# Walking through a nanobody interface on chorismate mutase

The target is chorismate mutase from Rhodospirillales; the sequence used here may be one domain of the full protein. The binder is a nanobody, and its residues are numbered sequentially along the chain shown.

Target sequence: MKLLQAHRRRIDELDDRIVRLFAERYGIIEEVAVIKAEHGIPSVLADRVTEVIERNAKYAEELGLDPDLVRRIYTLMVDEACAMEDRLMKKPA

Starting nanobody: QVQLQESGGGLVQPGGSLRLSCAASGTLAMKGILGWYRQAPGKERELVASIASRGNPGYAESVEGRFTISRDNVKNTLYLQMNSLKPEDTAMYYCRDYLTNSWGQGTQVTVSS

Predicted starting complex, target first:
């Protein structure tokens, strides 16, 4: 049982880094939403949604990960990013 | 296992309108981003419109202002209202559920005088 404790700590450390990267990514989305609002740029274009998801699914394949797994993860992340941009851009002063 | 079924295609004159539907069933069906794609003969399948789970739409430039994507999360149905149709819109139209990477079988839209 103590052998698994070391592996669990390694996983926990990776998960901490992953969550921090998610937070950084959404921080950038927030900055982008402000710029789009200031310049009258629409929040999401249909081709950009597909581009982000498929690009990262392809990269996952290059790294030996299941591209369908990464496609699902990025679909959820992009969906939430769209909701965040919509909220921020629909709240003008 | 998600099952997607398109309907509402047909033959229409230029300037006409059609409303496509995509009925979904199965686990995780219509829980995330959905999209409409089309494929004309001899061309690659292209994204026409996408819609986020909370209803935020996005459109290809070629259809902006003419097509409207919408979803009914209670009925598990995706729609595409197509107005001011042009011969260039002639294609097989497919719905996609991005979360499950599922595709429908397609519905044919033909715009001809």
């Amino acid at each position: 049982m103590k052998l698994l404790q070391a592996h669990r700590r390694r996983i926990d450390e990776l998960d901490d880094r992953i969550v921090r990267l998610f937070a950084e990514r959404y921080g950038i989305i927030e900055e982008v939403a402000v710029i789009k609002a200031e310049h009258g740029i629409p929040s999401v274009l249909a081709d950009r949604v597909t581009e982000v998801i498929e690009r990262n699914a392809k990269y996952a394949e290059e790294l030996g990960l299941d591209p369908d797994l990464v496609r699902r993860i990025y679909t959820l992340m992009v969906d939430e990013a769209c909701a965040m941009e919509d909220r921020l851009m629909k709240k003008p002063a | 296992q998600v099952q997607l079924q398109e309907s509402g295609g047909g033959l229409v004159q230029p300037g006409g309108s059609l409303r496509l539907s995509c009925a979904a069933s199965g686990t995780l069906a219509m829980k995330g981003i959905l999209g409409w794609y089309r494929q004309a003969p001899g061309k690659e399948r292209e994204l026409v419109a996408s819609i986020a789970s909370r209803g935020n739409p996005g459109y290809a430039e070629s259809v902006e202002g003419r097509f409207t994507i919408s979803r009914d999360n209670v009925k598990n149905t995706l729609y595409l209202q197509m107005n001011s149709l042009k011969p260039e819109d002639t294609a097989m139209y497919y719905c996609r559920d991005y979360l499950t990477n599922s595709w429908g079988q397609g519905t044919q839209v033909t715009v001809s005088s």

Every structure and every binding outcome below was computed, not measured, so read each effect on binding as a prediction.

## CDR2, residues 53 to 58

The first variant carried the substitution R54P in the binder's CDR2, and it was a poorer predicted binder than the working design, which at this point was the starting nanobody. The modelling could not place the starting nanobody on the target with any certainty, and the same was true of the variant, so no contact of R54 or P54 can be relied on. In general terms, the change swapped a long, positively charged side chain for a short, rigid, uncharged one. The loss of charge may have mattered on a target with many acidic residues, but that is only an inference. The starting nanobody stayed the working design.

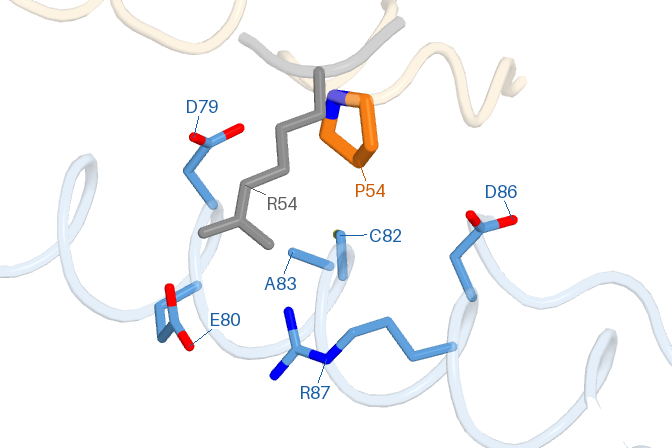
R54P in close-up, with the old side chain in gray, the new one in orange and target residues including D79, A83, D86 and R87 in blue. Each close-up shows one of several predicted models, with close polar atoms joined by dashes; the description keeps to bonds found in a majority of the models.

Next came G58I, near the end of CDR2. Predicted binding was reduced. Glycine has no side chain, whereas isoleucine is bulky, branched and nonpolar. Neither version had a dependable placement on the target, so there are no contacts to explain the result, and the working design was unchanged.

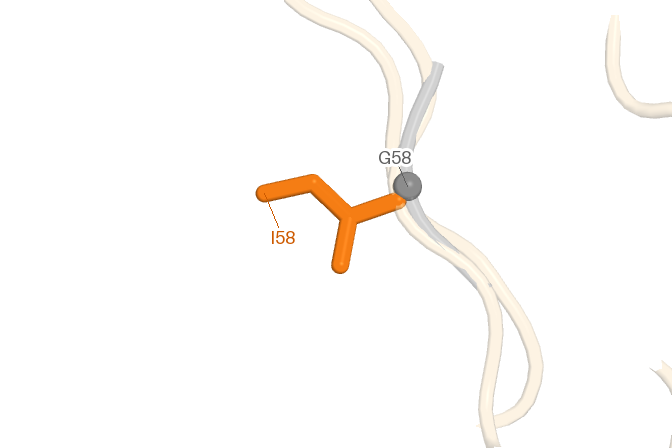
G58I in close-up, with the old binder laid onto the new pose and no target residue close enough to be drawn.

The third variant, S53K, was expected to reduce affinity relative to the working design. It replaced a small polar side chain in the middle of CDR2 with a long, positively charged one. Again, the model gave no trustworthy position for the residue before or after the change. Lysine's charge would be expected to suit an acidic partner, yet no such pairing could be identified, and the contacts leave the result unexplained. S53 was kept.

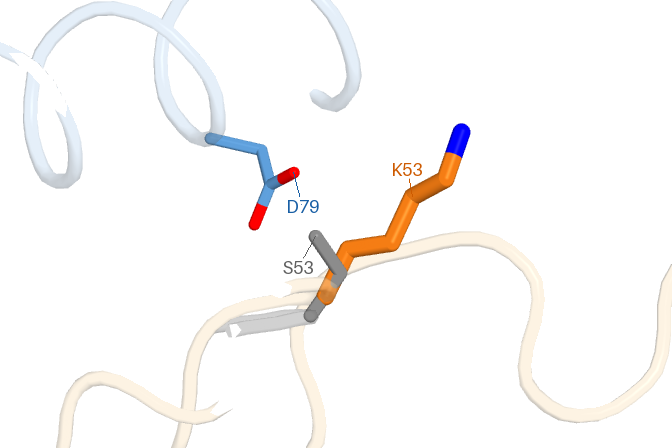
S53K in close-up, with target residue D79 drawn.

Position 58 was then revisited with G58K, and predicted affinity was essentially unchanged. Here the variant did have contacts to read: the binder's K58 formed a hydrogen bond to the target's S43, lay against A46 and V49, and made a salt bridge with E85. The chemistry is sensible, since a positive lysine complements a negative glutamate. Even so, these new contacts brought no predicted gain, and nothing in them says why. The working design kept G58.

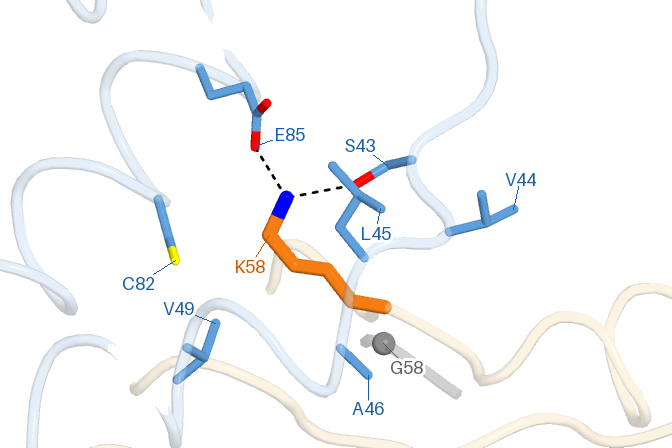
G58K in close-up, with target residues S43, A46, V49 and E85 among those drawn.

A triple variant, A52S/N56R/G58A, changed three CDR2 positions at once and was a poorer predicted binder than the working design. It put a hydroxyl at 52, a long positive side chain at 56 and a single methyl group at 58. None of the three residues could be placed reliably against the target, before or after. With the substitutions made together and no contacts to compare, the loss cannot be assigned to any one of them. The starting nanobody remained in place.

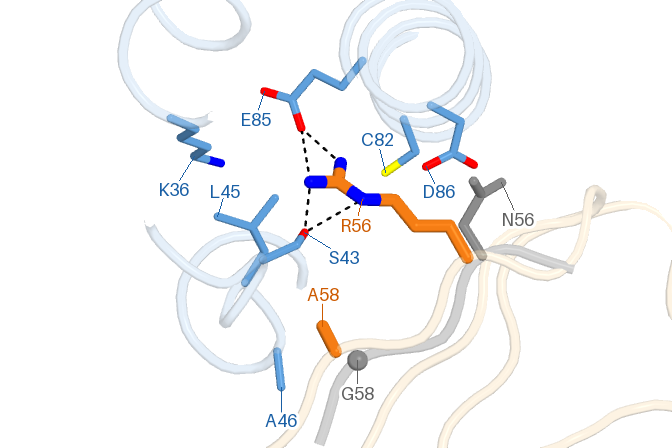
N56R and G58A in close-up, with target residues S43, A46, E85 and D86 among those drawn.

## CDR3 and its partnership with CDR2

Attention moved to the binder's CDR3 with L99W, and the modelled interaction got weaker. Both side chains are largely nonpolar, but tryptophan is much larger and aromatic. Its added size may have been hard to accommodate, although neither version was placed confidently enough to test that idea. L99 stayed.

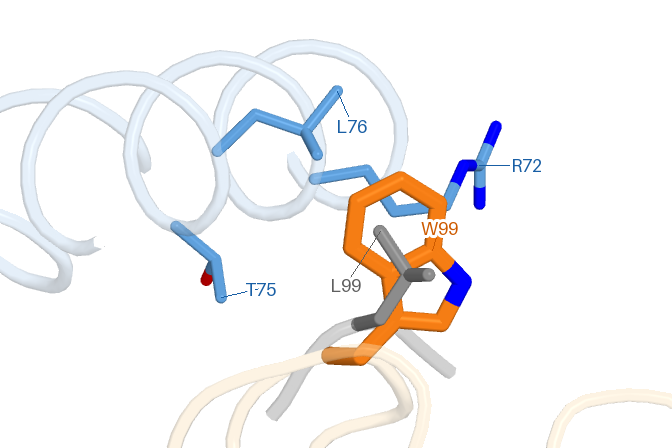
L99W in close-up, with target residues R72, T75 and L76 drawn.

The variant N56M/G58F/L99Y combined two CDR2 substitutions with one in CDR3. Predicted binding was reduced compared with the working design. All three changes introduced larger side chains: a flexible nonpolar one at 56 and aromatic ones at 58 and 99. No dependable contacts were available for any of them, so this result cannot show whether a tyrosine at 99 is good or bad in itself. None of the three was carried forward.

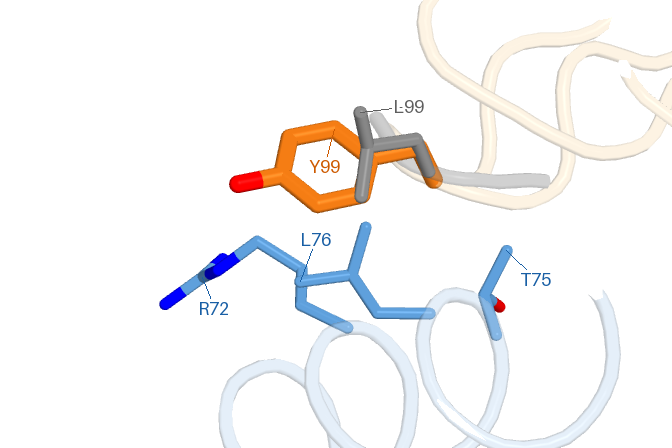
L99Y in close-up, with target residues R72, T75 and L76 drawn.

## CDR1, CDR2 and CDR3 together

One substitution in each loop made up the variant G32S/P57G/L99Y, and it was a far better predicted binder than the working design. It also gave contacts that could be read. In CDR1, S32 formed a hydrogen bond to the target's D79, an interaction that the side chain of glycine could not offer. In CDR3, Y99 lay against R72 and L76, while in CDR2 G57 made only slight contact with V44. Serine's polarity suits an acidic partner, and this may have contributed, but the three changes were not tested separately. L99Y had also appeared in the weaker triple just described, so tyrosine at 99 was evidently not enough in every setting. All three substitutions entered the new working design.

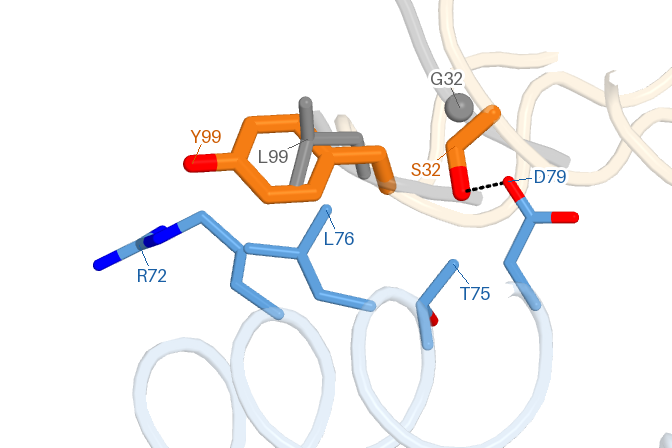
G32S and L99Y in close-up, with target residues R72, T75, L76 and D79 drawn.

From that new baseline, L34V/A52N/Y99L was expected to reduce affinity. Position 34 in CDR1 had no steady contact with the target in either version. In CDR2, A52 had rested against the target's C82, but N52 made only faint contact with V44, D79, C82 and A83. L99 still lay against R72 and L76, the same partners as Y99. The unchanged N56 also shifted, giving up its hydrogen bond to S43 and its packing against V44 for a hydrogen bond to D86. A polar asparagine at 52 may have suited the nonpolar surroundings less well than alanine, though the effects of the three substitutions cannot be separated. The working design kept L34, A52 and Y99.

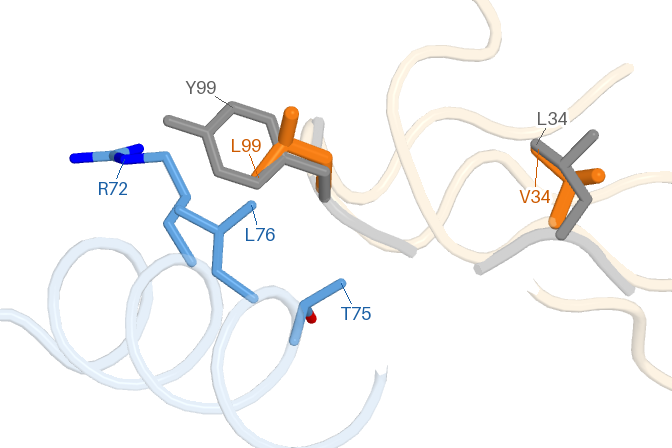
L34V and Y99L in close-up, with target residues R72, T75 and L76 drawn.

The next variant, N56M/Y59F/R96Y, left predicted binding about where it was. In CDR2, N56 had hydrogen bonded to S43 and packed against V44; M56 instead lay against S43, V44, L45, C82 and D86. Y59 had only a slight contact with A46, and F59 had no steady one. In CDR3, R96 had formed a salt bridge with the target's E54 while sitting close to the like-charged R71, whereas Y96 only grazed both residues. Around them, the binder's S50 gained packing against the target's L45, and G57 gained a backbone-to-backbone hydrogen bond with the same residue. The binder's L47, in the framework, lost its packing against A46 and D47. Broader packing by methionine may have offset the lost salt bridge, but the mixed changes prevent a firm reading. None was adopted.

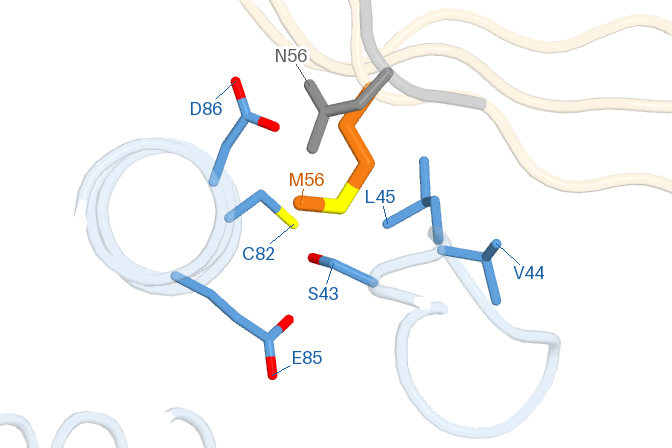
N56M in close-up, with target residues S43, V44, L45, C82 and D86 among those drawn.

The variant I33L/S53G/G57A was a far poorer predicted binder than the working design. In CDR1, I33 had packed against the target's V49, T75, V78 and D79. In CDR2, S53 had hydrogen bonded to D79 through both its backbone and its side chain, while G57 had only slight contact with V44. The variant had no dependable placement, so none of these contacts could be traced in it. Glycine at 53 has no hydroxyl and cannot replace the side-chain hydrogen bond, which is one plausible part of the loss. The shares owed to L33 and A57 remain unknown. The working design kept I33, S53 and G57.

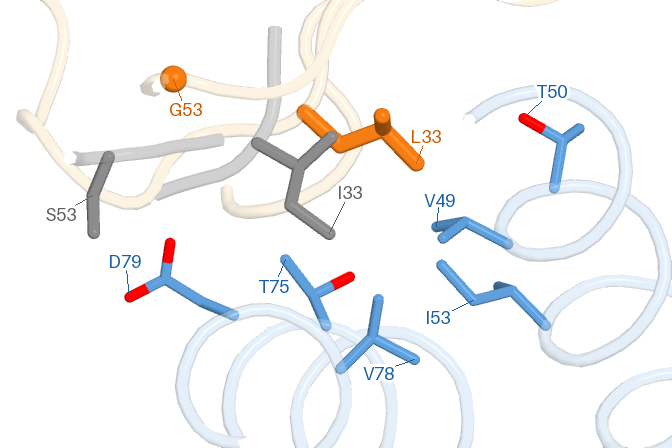
I33L and S53G in close-up, with target residues V49, T75, V78 and D79 among those drawn.

## CDR2, residues 50 to 56

With A52I/N56S, both substitutions fell in CDR2, and predicted affinity increased. A52 had packed against the target's C82; the larger I52 reached V44, C82 and A83. At 56, asparagine's hydrogen bond to S43 and its packing against V44 gave way to a hydrogen bond between S56 and D86. Wider nonpolar contact at 52 probably helped, since isoleucine suits neighbours such as valine and alanine. Because the changes came together, the gain cannot be credited to I52 alone. Both were carried into the new working design.

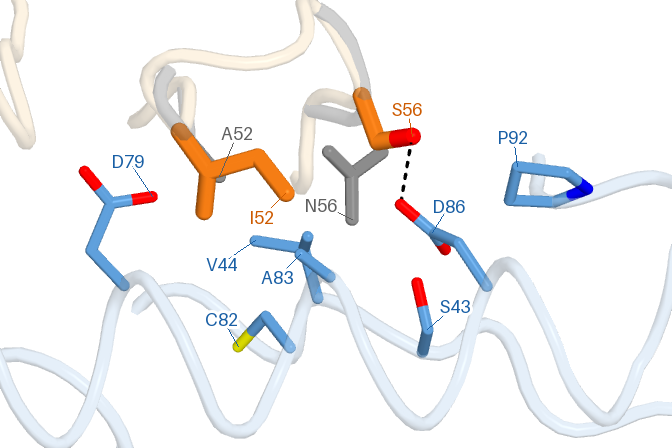
A52I and N56S in close-up, with target residues V44, C82, A83 and D86 among those drawn.

A single substitution, S50Y, was then tried at the start of CDR2, and the result was a poorer predicted binder than the working design. The binder's S50 had packed against the target's A46; Y50 packed against both A46 and V49. Elsewhere, the binder's Y37 gained a hydrogen bond to the target's T50, and I52 gained contact with D79. In exchange, L47 lost its packing against D47, and Y99 lost its packing against T75. The tally of contacts does not account for the decline. Tyrosine's bulk may have disturbed neighbouring parts of the interface, but that is tentative. S50 was retained.

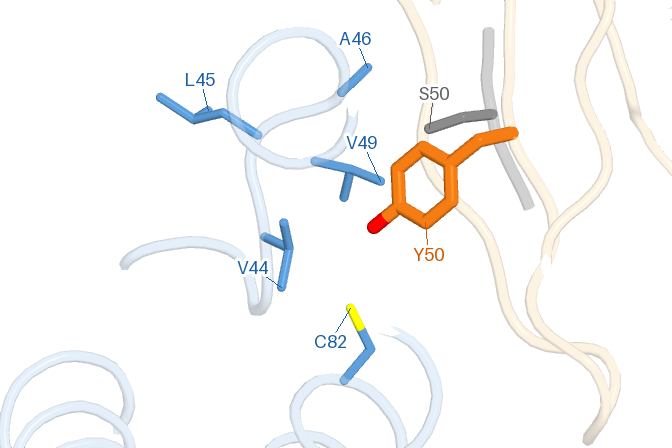
S50Y in close-up, with target residues V44, A46 and V49 among those drawn.

The same position was tested with S50A, and here predicted binding was improved. The contact itself looked the same, with A50 packing against the target's A46 just as S50 had. What changed was polarity: alanine lacks serine's hydroxyl, which had no recorded hydrogen bond to the target. A small nonpolar side chain may simply be better matched to a nonpolar neighbour. A50 joined the working design.

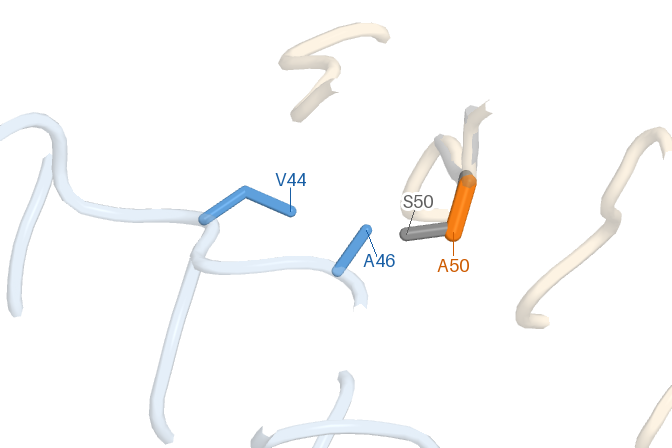
S50A in close-up, with target residues V44 and A46 drawn.

I52N tested position 52 on its own, and predicted affinity decreased sharply. I52 had packed against the target's V44, D79, C82 and A83. N52 kept its packing against V44 and C82 and added a hydrogen bond to D86, but no longer packed against D79 or A83. The new hydrogen bond evidently did not compensate in the prediction. The likely reason is that a polar amide is a poor substitute for a nonpolar side chain here. The working design kept I52.

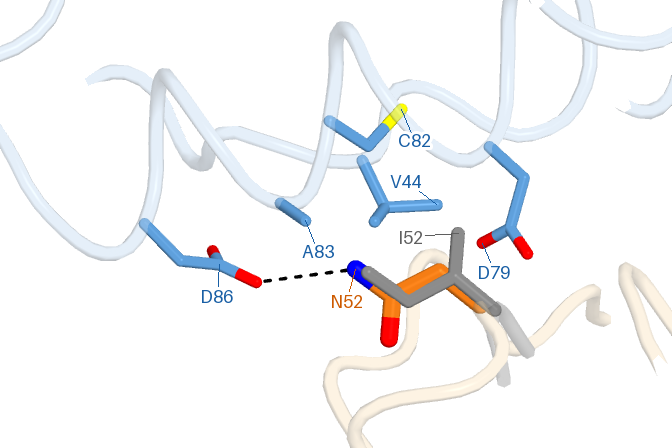
I52N in close-up, with target residues V44, D79, C82, A83 and D86 drawn.

## CDR1 residue 31 and CDR2 residue 50

The variant K31N/A50D paired a CDR1 substitution with one in CDR2, and its modelled interaction was much weaker than that of the working design. K31 had made only slight contact with the target's D79, while A50 had packed against A46. Neither N31 nor D50 could be placed with confidence. Putting a negative charge where a small nonpolar side chain had met an alanine is a plausible cause, but K31N also removed a positive charge, and the two effects were not separated. Neither substitution was kept.

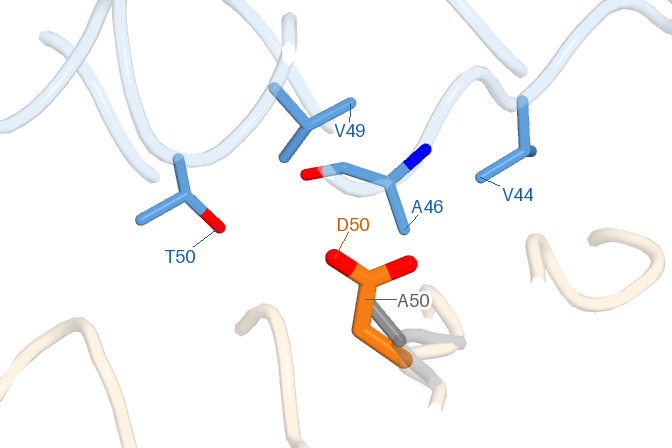
A50D in close-up, with the variant laid onto the earlier design's pose and target residues V44, A46, V49 and T50 drawn.

## The complete interface

The best design overall was therefore the one that reached S50A. It differs from the starting nanobody by G32S, S50A, A52I, N56S, P57G and L99Y, and it is a far better predicted binder than that starting point. Its modelled interface carries only moderate confidence.

Final design: QVQLQESGGGLVQPGGSLRLSCAASGTLAMKSILGWYRQAPGKERELVAAIISRGSGGYAESVEGRFTISRDNVKNTLYLQMNSLKPEDTAMYYCRDYYTNSWGQGTQVTVSS

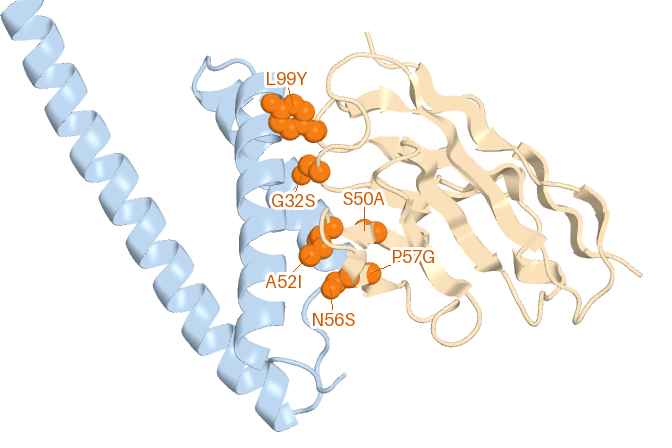
The whole final complex, with the target in pale blue, the binder in pale orange and the side chains that differ from the start as orange spheres.

## What this target wants from a binder

The predictions favor a nonpolar centre surrounded by polar contacts to acidic residues. The clearest evidence comes from two CDR2 positions. Position 52 favors isoleucine, which packs among the target's V44, D79, C82 and A83; asparagine there was much worse when tested alone. Position 50, beside the target's A46, favors a small nonpolar side chain: alanine improved on serine, and tyrosine was worse. Aspartate was part of a much weaker pair, so a negative charge there is best avoided, though with less certainty.

The target's acidic residues D79 and D86 appear to welcome small side chains that can hydrogen bond. In the final model, S32 and S53 pair with D79, and S56 pairs with D86. Lysine at 53 reduced predicted binding in the starting design, and glycine at 53 appeared in a much weaker triple. The choice at 56 is less settled, because its serine arrived together with I52 and a variant containing methionine was predicted to bind about equally well.

In CDR1, I33 supplies nonpolar packing against V49, T75 and V78, although its replacement by leucine was tested only alongside other changes. In CDR3, Y99 packs against R72 and L76, and Y98 packs against T50 and I53 while hydrogen bonding to T50. Tyrosine at 99 belonged to both a much stronger and a weaker combination, so its value seems to depend on its surroundings. R96 forms a salt bridge with E54, but a variant without that arginine held its predicted affinity, so the pairing looks useful rather than proven essential.

Finally, extra contacts are no guarantee of a gain. Lysine at 58 added a salt bridge without improving the prediction, isoleucine there was worse, and glycine remains the favored choice. For this target, the predictions reward matching size and polarity to the immediate neighbours more than simply adding reach.